# Substitutions in a minibinder against a mycobacterial prevent-host-death protein

The target is a prevent-host-death protein from Mycobacteriaceae, or possibly one domain of it. Its site is a largely helical surface with a hydrophobic centre and charged edges.

Target sequence: MVVLNPTRMRSITDAKTKFNALVSEAQAGQSAHIVSGANVVAHLVPATARIVDDANVLASMLQALVQREVDWIVADSKKNDGQFYSAGDVMGRALGWAWRTDAALFMQIVTDYIGLLAARIGRPLRRDESRALIRESLGAALTDGEVATADAHLARNWDEWMLDAH

Starting minibinder, 88 residues: SFQEKFDEIEAELEELAEKYEAEGDIDMAQTTDLVLIAVDVLKVALENPKYREQAELALEVAKKVASKEPELEIVNELIEVGEEMLSQ

Computed backbone of the complex, before any changes:
Amino acid sequence: MVVLNPTRMRSITDAKTKFNALVSEAQAGQSAHIVSGANVVAHLVPATARIVDDANVLASMLQALVQREVDWIVADSKKNDGQFYSAGDVMGRALGWAWRTDAALFMQIVTDYIGLLAARIGRPLRRDESRALIRESLGAALTDGEVATADAHLARNWDEWMLDAH
Amino acid sequence: SFQEKFDEIEAELEELAEKYEAEGDIDMAQTTDLVLIAVDVLKVALENPKYREQAELALEVAKKVASKEPELEIVNELIEVGEEMLSQ
Repeated sequence: MVVLNPTRMRSITDAKTKFNALVSEAQAGQSAHIVSGANVVAHLVPATARIVDDANVLASMLQALVQREVDWIVADSKKNDGQFYSAGDVMGRALGWAWRTDAALFMQIVTDYIGLLAARIGRPLRRDESRALIRESLGAALTDGEVATADAHLARNWDEWMLDAH
Repeated sequence: SFQEKFDEIEAELEELAEKYEAEGDIDMAQTTDLVLIAVDVLKVALENPKYREQAELALEVAKKVASKEPELEIVNELIEVGEEMLSQ
């Protein structure tokens, strides 16, 4: 599993400048996460990491789930006069799992989810609207205390992740 | 074996994904791809029990798909096999 490690995040510019170093680090077993704005857009991984690439499968499932859940939410909102509600139990369990695994993974999935939902409905979601949606979703998987902690993390990191996301 | 059952389910899903892509049914192609990824997670967990929690999530994804897209009848077989695997 490739675990997201904030100390291994590199901008596209840094990755271009230090590519040979990143390759040498990958040969020594250290992955890198290439970021553009608030999004991880690529990984540079050891050649041998592919043999045990469980994290890529899980990340793929989470991304595919985000895509489908957003489409289902939008379809349901059309039946409810444009109002939409929480993502439902499965998205909440996925977000809860991400939160318990790595706060950066959680923020990545939330950013992708909110961004895609905004694109599908044709308007940005407000901060309070987004936080309410995520809190309600997490309620399916986390204790009330855990939800409050995750929401506080989301609030503290909102400007860095959400204002730069596209 | 569970591996053989997952391989058979995967093969049928791959054929369905190609069919939906050829028909231009983007929603069903994406749904089928999501299920294919869920199969991959279950296969990883079959070989490595430490990923059981992730397999349970994948099974919940499959159940959501079965609820939303009942025409994908193969997903019911995936759920049955996955539940049997996780009961052990």

Binder helices 2 and 3 initially cover target L58, M61 and L65, with salt bridges to target R68, E69, D76 and R93 nearby. All structures and binding outcomes here are computed, not measured. Each trial modifies the best design so far, and substitutions are carried forward only where stated.

## Trial 1: I37V+V61I

Binder I37, in helix 2, rests against target S60 and M61, while binder V61, in helix 3, meets target L65. With I37V+V61I, predicted binding is on par with the starting design.

Both positions keep their partners. Binder I61 also reaches target M61, while binder A58 loses it. These small aliphatic changes appear tolerated, though they could offset each other.

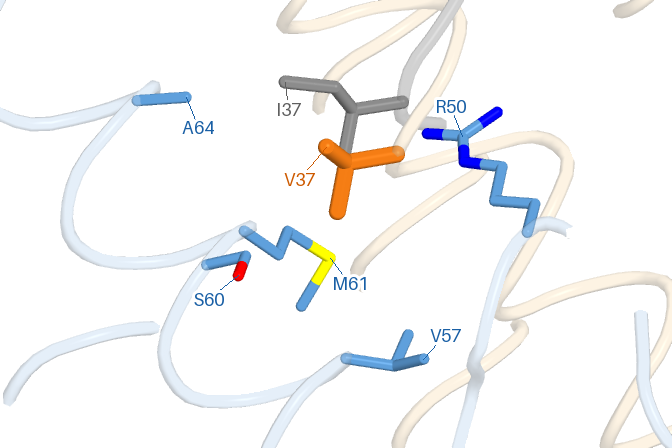
Binder I37V (old side chain gray, new orange) with target R50, V57, S60, M61 and A64 in blue. Each close-up shows one of several predicted models, with close polar atoms joined by dashes; the text follows the consensus of the predictions, so the two can differ.

## Trial 2: V41W+L57Y

Binder V41, in helix 2, contacts target V57, L58 and M61; binder L57, in helix 3, contacts target M61, R93 and A94. With V41W+L57Y included, the binder is predicted to underperform the starting design by a wide margin.

No reliable binding arrangement emerges. The aromatic rings may overcrowd the hydrophobic centre, but their effects cannot be separated.

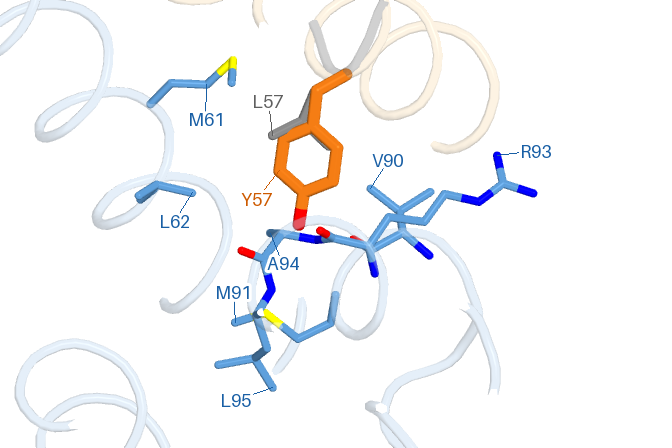
Binder L57Y, overlaid on the earlier pose, with target M61, L62, V90, R93 and A94.

## Trial 3: A58Y

Binder A58, in helix 3, places its methyl group against target M61. A58Y yields a binder expected to grip the target far less firmly.

The complex cannot be modelled with confidence. A space that suits alanine probably has no room for a tyrosine ring.

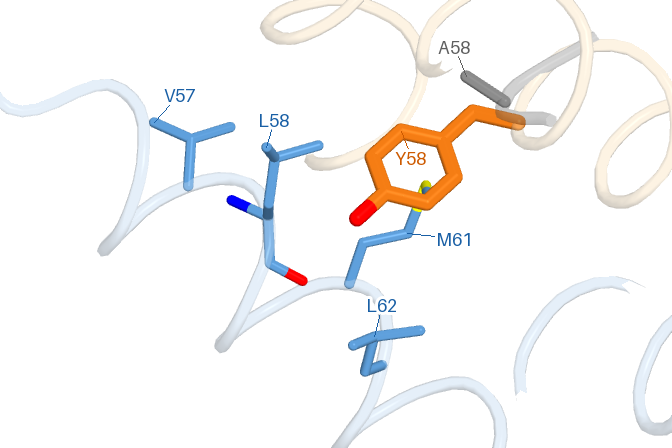
Binder A58Y, overlaid on the earlier pose, with target V57, L58, M61 and L62.

## Trial 4: L57V

Binder L57 spans target M61, R93 and A94. The predicted affinity conferred by L57V trails that of the starting design.

Valine retains only target M61, and new contacts from binder L36 and D40 to target R50 apparently do not compensate. Leucine's length seems necessary to reach across this patch.

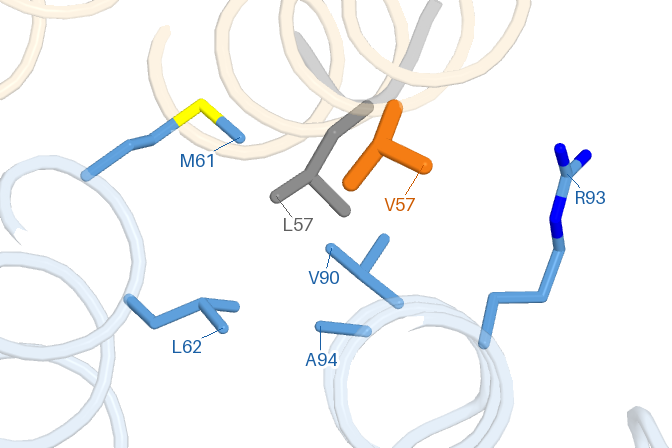
Binder L57V with target M61, L62, V90, R93 and A94.

## Trial 5: E69S

Binder E69, in a loop, only grazes target R68 and W72. For the E69S variant, the modelled strength of binding persists.

Serine makes no lasting target contact, and binder Q30 gains a hydrogen bond to target R68. The glutamate probably contributes little here.

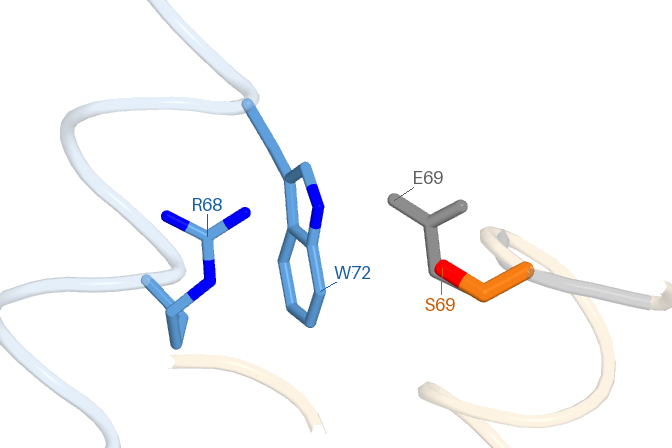
Binder E69S with target R68 and W72.

## Trial 6: G82A

Binder G82 lies in helix 4 and has no consistent target contact. Given G82A, the binder is predicted to bind better, and the substitution is carried forward.

Alanine also stays clear of the target, so contacts do not explain the gain. Its greater helix propensity may stabilize the binder's fold.

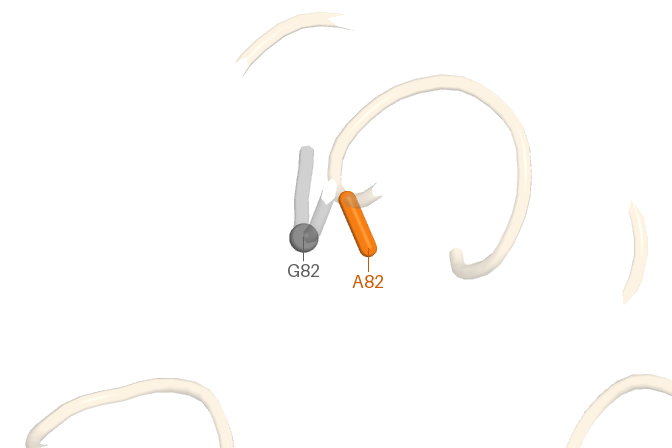
Binder G82A, with no target residue close enough to draw.

## Trial 7: D27E+Q30R

In helix 2, binder D27 forms a salt bridge with target R68, close to the like-charged target D71. Binder Q30 lightly contacts target Q67, R68 and D71. D27E+Q30R gives a predicted poorer binder than the best design so far.

Binder R30 pairs with target D71 but approaches the positive target R120. Binder E27 loses the salt bridge, and binder E53 leaves target W97. These costs may outweigh the new ion pair.

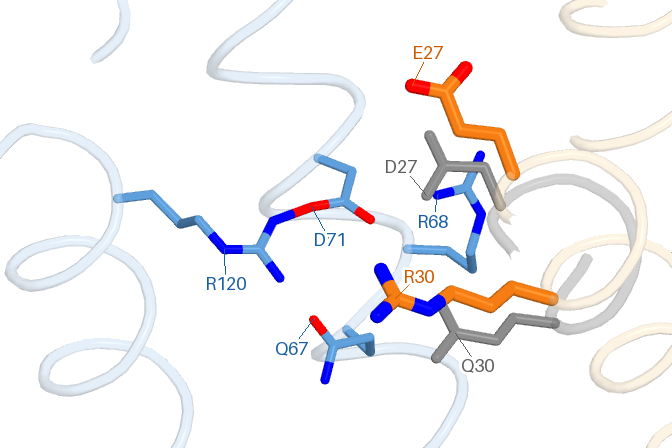
Binder D27E+Q30R with target Q67, R68, D71 and R120.

## Trial 8: T31A

Binder T31, in helix 2, hydrogen-bonds to target R68. With T31A included, predicted binding closely tracks the best design so far.

Alanine only brushes the arginine, while binder Q30 gains a hydrogen bond to it and binder E69 gains one to target W72. These bonds may replace the one lost.

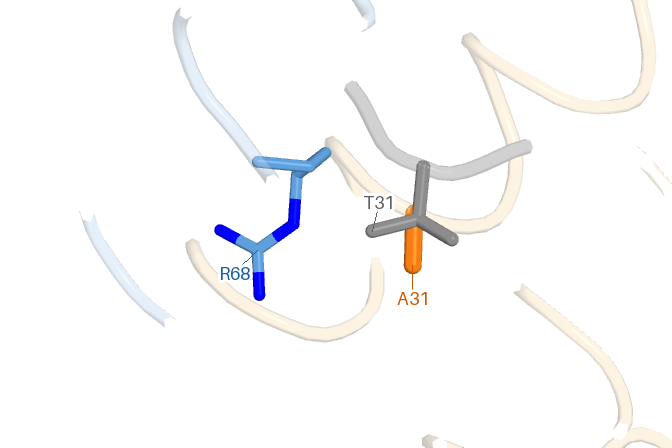
Binder T31A with target R68.

## Trial 9: V44L+E60D

Binder V44, in helix 2, contacts target V52; binder E60, in helix 3, forms a salt bridge with target R93. V44L+E60D yields a binder computed to grip more firmly, and both substitutions are kept.

Binder L44 now meets target V57, and binder D60 keeps the salt bridge while touching target V90. Binder E53 loses target W97. A closer fit at either substituted position could explain the gain.

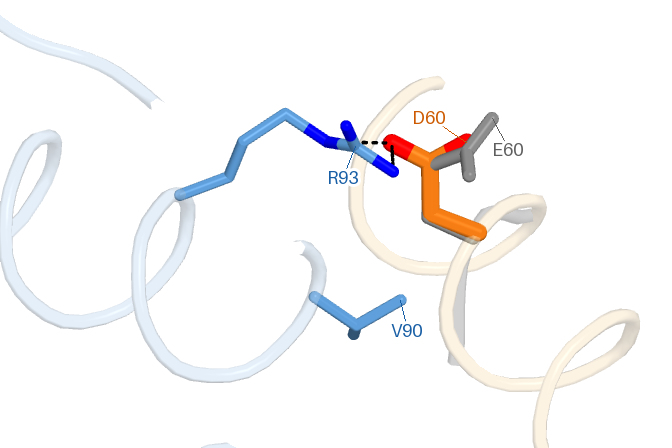
Binder E60D with target V90 and R93, the old binder overlaid on the new pose.

## Trial 10: D27N+Y51Q

Binder D27 pairs with target R68, while binder Y51, in a loop, now only skims target D54. The predicted affinity conferred by D27N+Y51Q roughly equals that of the best design so far.

The binder docks differently, however, with N27 near target A47 and T48, and Q51 touching target A64 and hydrogen-bonding to target Q67. The tie therefore says little about either substitution at the original interface.

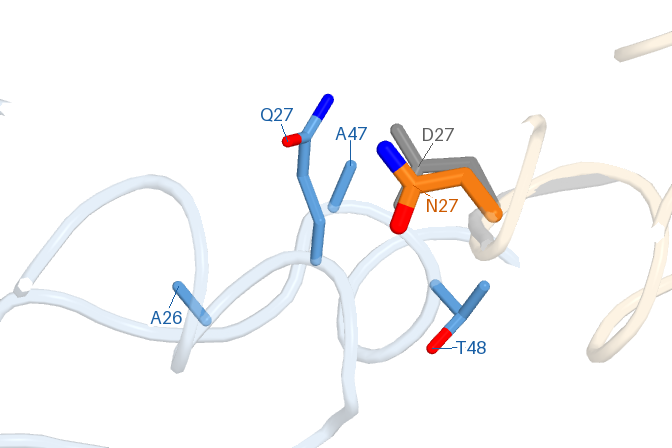
Binder D27N with target A26, Q27, A47 and T48, the old binder overlaid on the new pose.

## Trial 11: Y51R+L57Y

Binder Y51 makes marginal contact with target D54, and binder L57 sits against target M61, R93 and A94. For the Y51R+L57Y variant, the computed strength of binding shrinks.

In an altered pose, binder R51 engages target R68, D71 and the A64 backbone, while binder Y57 lies against target V57, S60 and M61. Both variants containing L57Y fare poorly, suggesting that tyrosine fits badly, although neither isolates it.

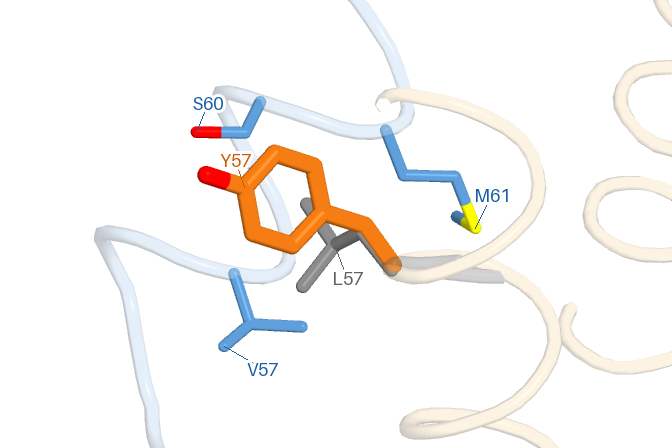
Binder L57Y with target V57, S60 and M61, the old binder overlaid on the new pose.

## Trial 12: L34Q+K64I

Binder L34, in helix 2, nestles among target A64, L65 and R68. Binder K64, in helix 3, pairs with target E69 and lies against target W72. Given L34Q+K64I, the binder is expected to bind far worse.

The pose changes, bringing binder Q34 to target W97 and binder I64 to target V52. Making a hydrophobic contact polar while removing a salt bridge plausibly undermines the original arrangement.

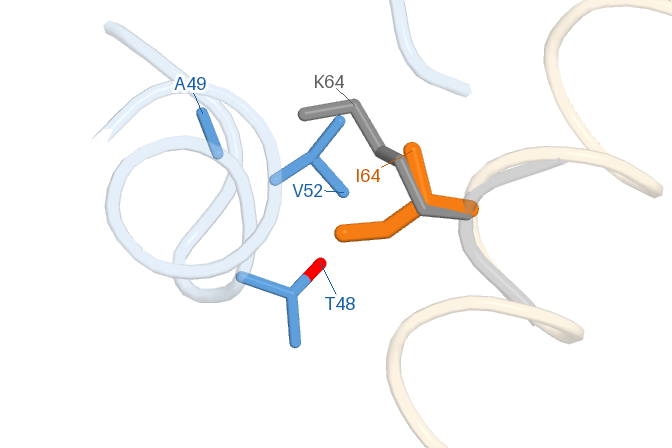
Binder K64I with target T48, A49 and V52, the old binder overlaid on the new pose.

## Trial 13: D40K+Y51Q

Binder D40, in helix 2, forms a salt bridge with target R50, and binder Y51 scarcely reaches target D54. D40K+Y51Q gives a predicted better binder than the best design so far, and both substitutions are kept.

Binder K40 runs along target V52, D53 and V57 and pairs with target D54. The bridges from binder positions 10 and 40 to target R50 disappear, and binder Q51 has no stable partner. Lysine's long chain and positive tip seem suited to this partly hydrophobic, acidic patch, though Y51Q may also contribute.

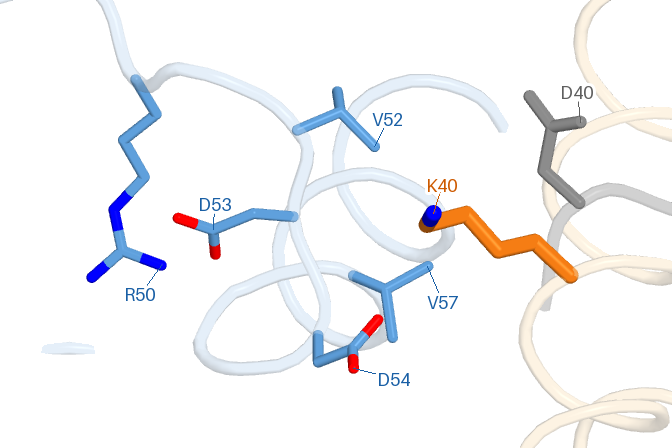
Binder D40K with target R50, V52, D53, D54 and V57.

## Trial 14: V41I

Binder V41 sits among target V57, L58 and M61. With V41I included, the binder is predicted to fall far short of the best design so far.

Isoleucine keeps the same partners. Binder K40 loses target V52, and target V90 contacts binder K64 instead of D60. These modest shifts hardly explain so large a drop, but crowding at position 41 would also fit the V41W+L57Y result.

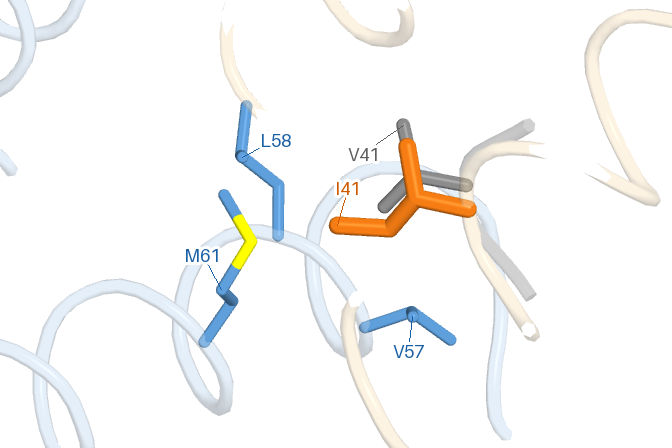
Binder V41I with target V57, L58 and M61.

## Trial 15: D27N+Q54L

Binder D27 bridges to target R68, and binder Q54, in helix 3, contacts target L58 and W97. D27N+Q54L yields a binder modelled to grip less firmly.

Binder L54 keeps both partners, but binder N27 lacks the salt bridge. Binder V41 also loses target V57 and L58, and binder A58 loses target M61. Either the missing charge or looser central packing could be responsible.

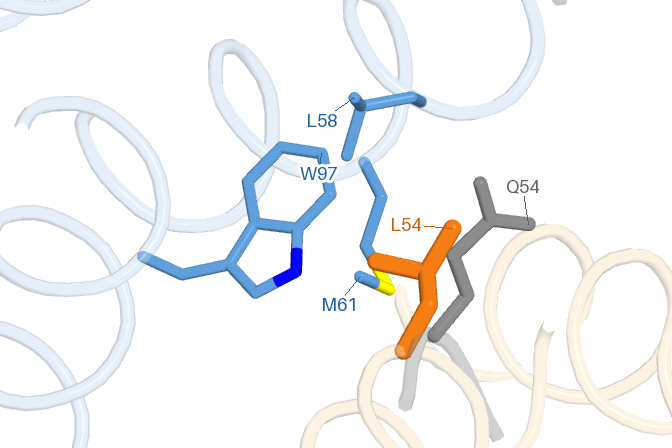
Binder Q54L with target L58, M61 and W97.

## D40K+V44L+Y51Q+E60D+G82A

The best design overall combines trials 6, 9 and 13. It is predicted to bind far better than the starting design, with a confidently modelled interface.

Final sequence: SFQEKFDEIEAELEELAEKYEAEGDIDMAQTTDLVLIAVKVLKLALENPKQREQAELALDVAKKVASKEPELEIVNELIEVAEEMLSQ

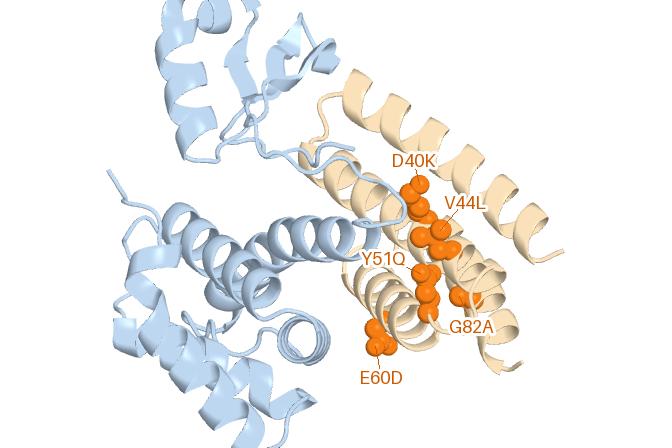
The final complex, target pale blue and binder pale orange, with substituted side chains as orange spheres.

The predictions favor a closely fitted aliphatic centre, with binder L34, I37, V41, L57, A58 and V61 covering the target helix around M61 and L65. At the edges they favor complementary charges: binder D27 and D60 opposite target R68 and R93, and binder K40, K64 and K68 opposite target D54, E69 and D76. Alanine is preferred to glycine at binder position 82, whereas K40 with Q51, and L44 with D60, are supported only as pairs. Binder T31 and E69 tolerate smaller residues.

The predictions disfavor added bulk at binder positions 41 and 58, and shortening L57. Evidence from paired substitutions also argues against tyrosine at 57, L34Q+K64I, and losing the D27 salt bridge within this pose.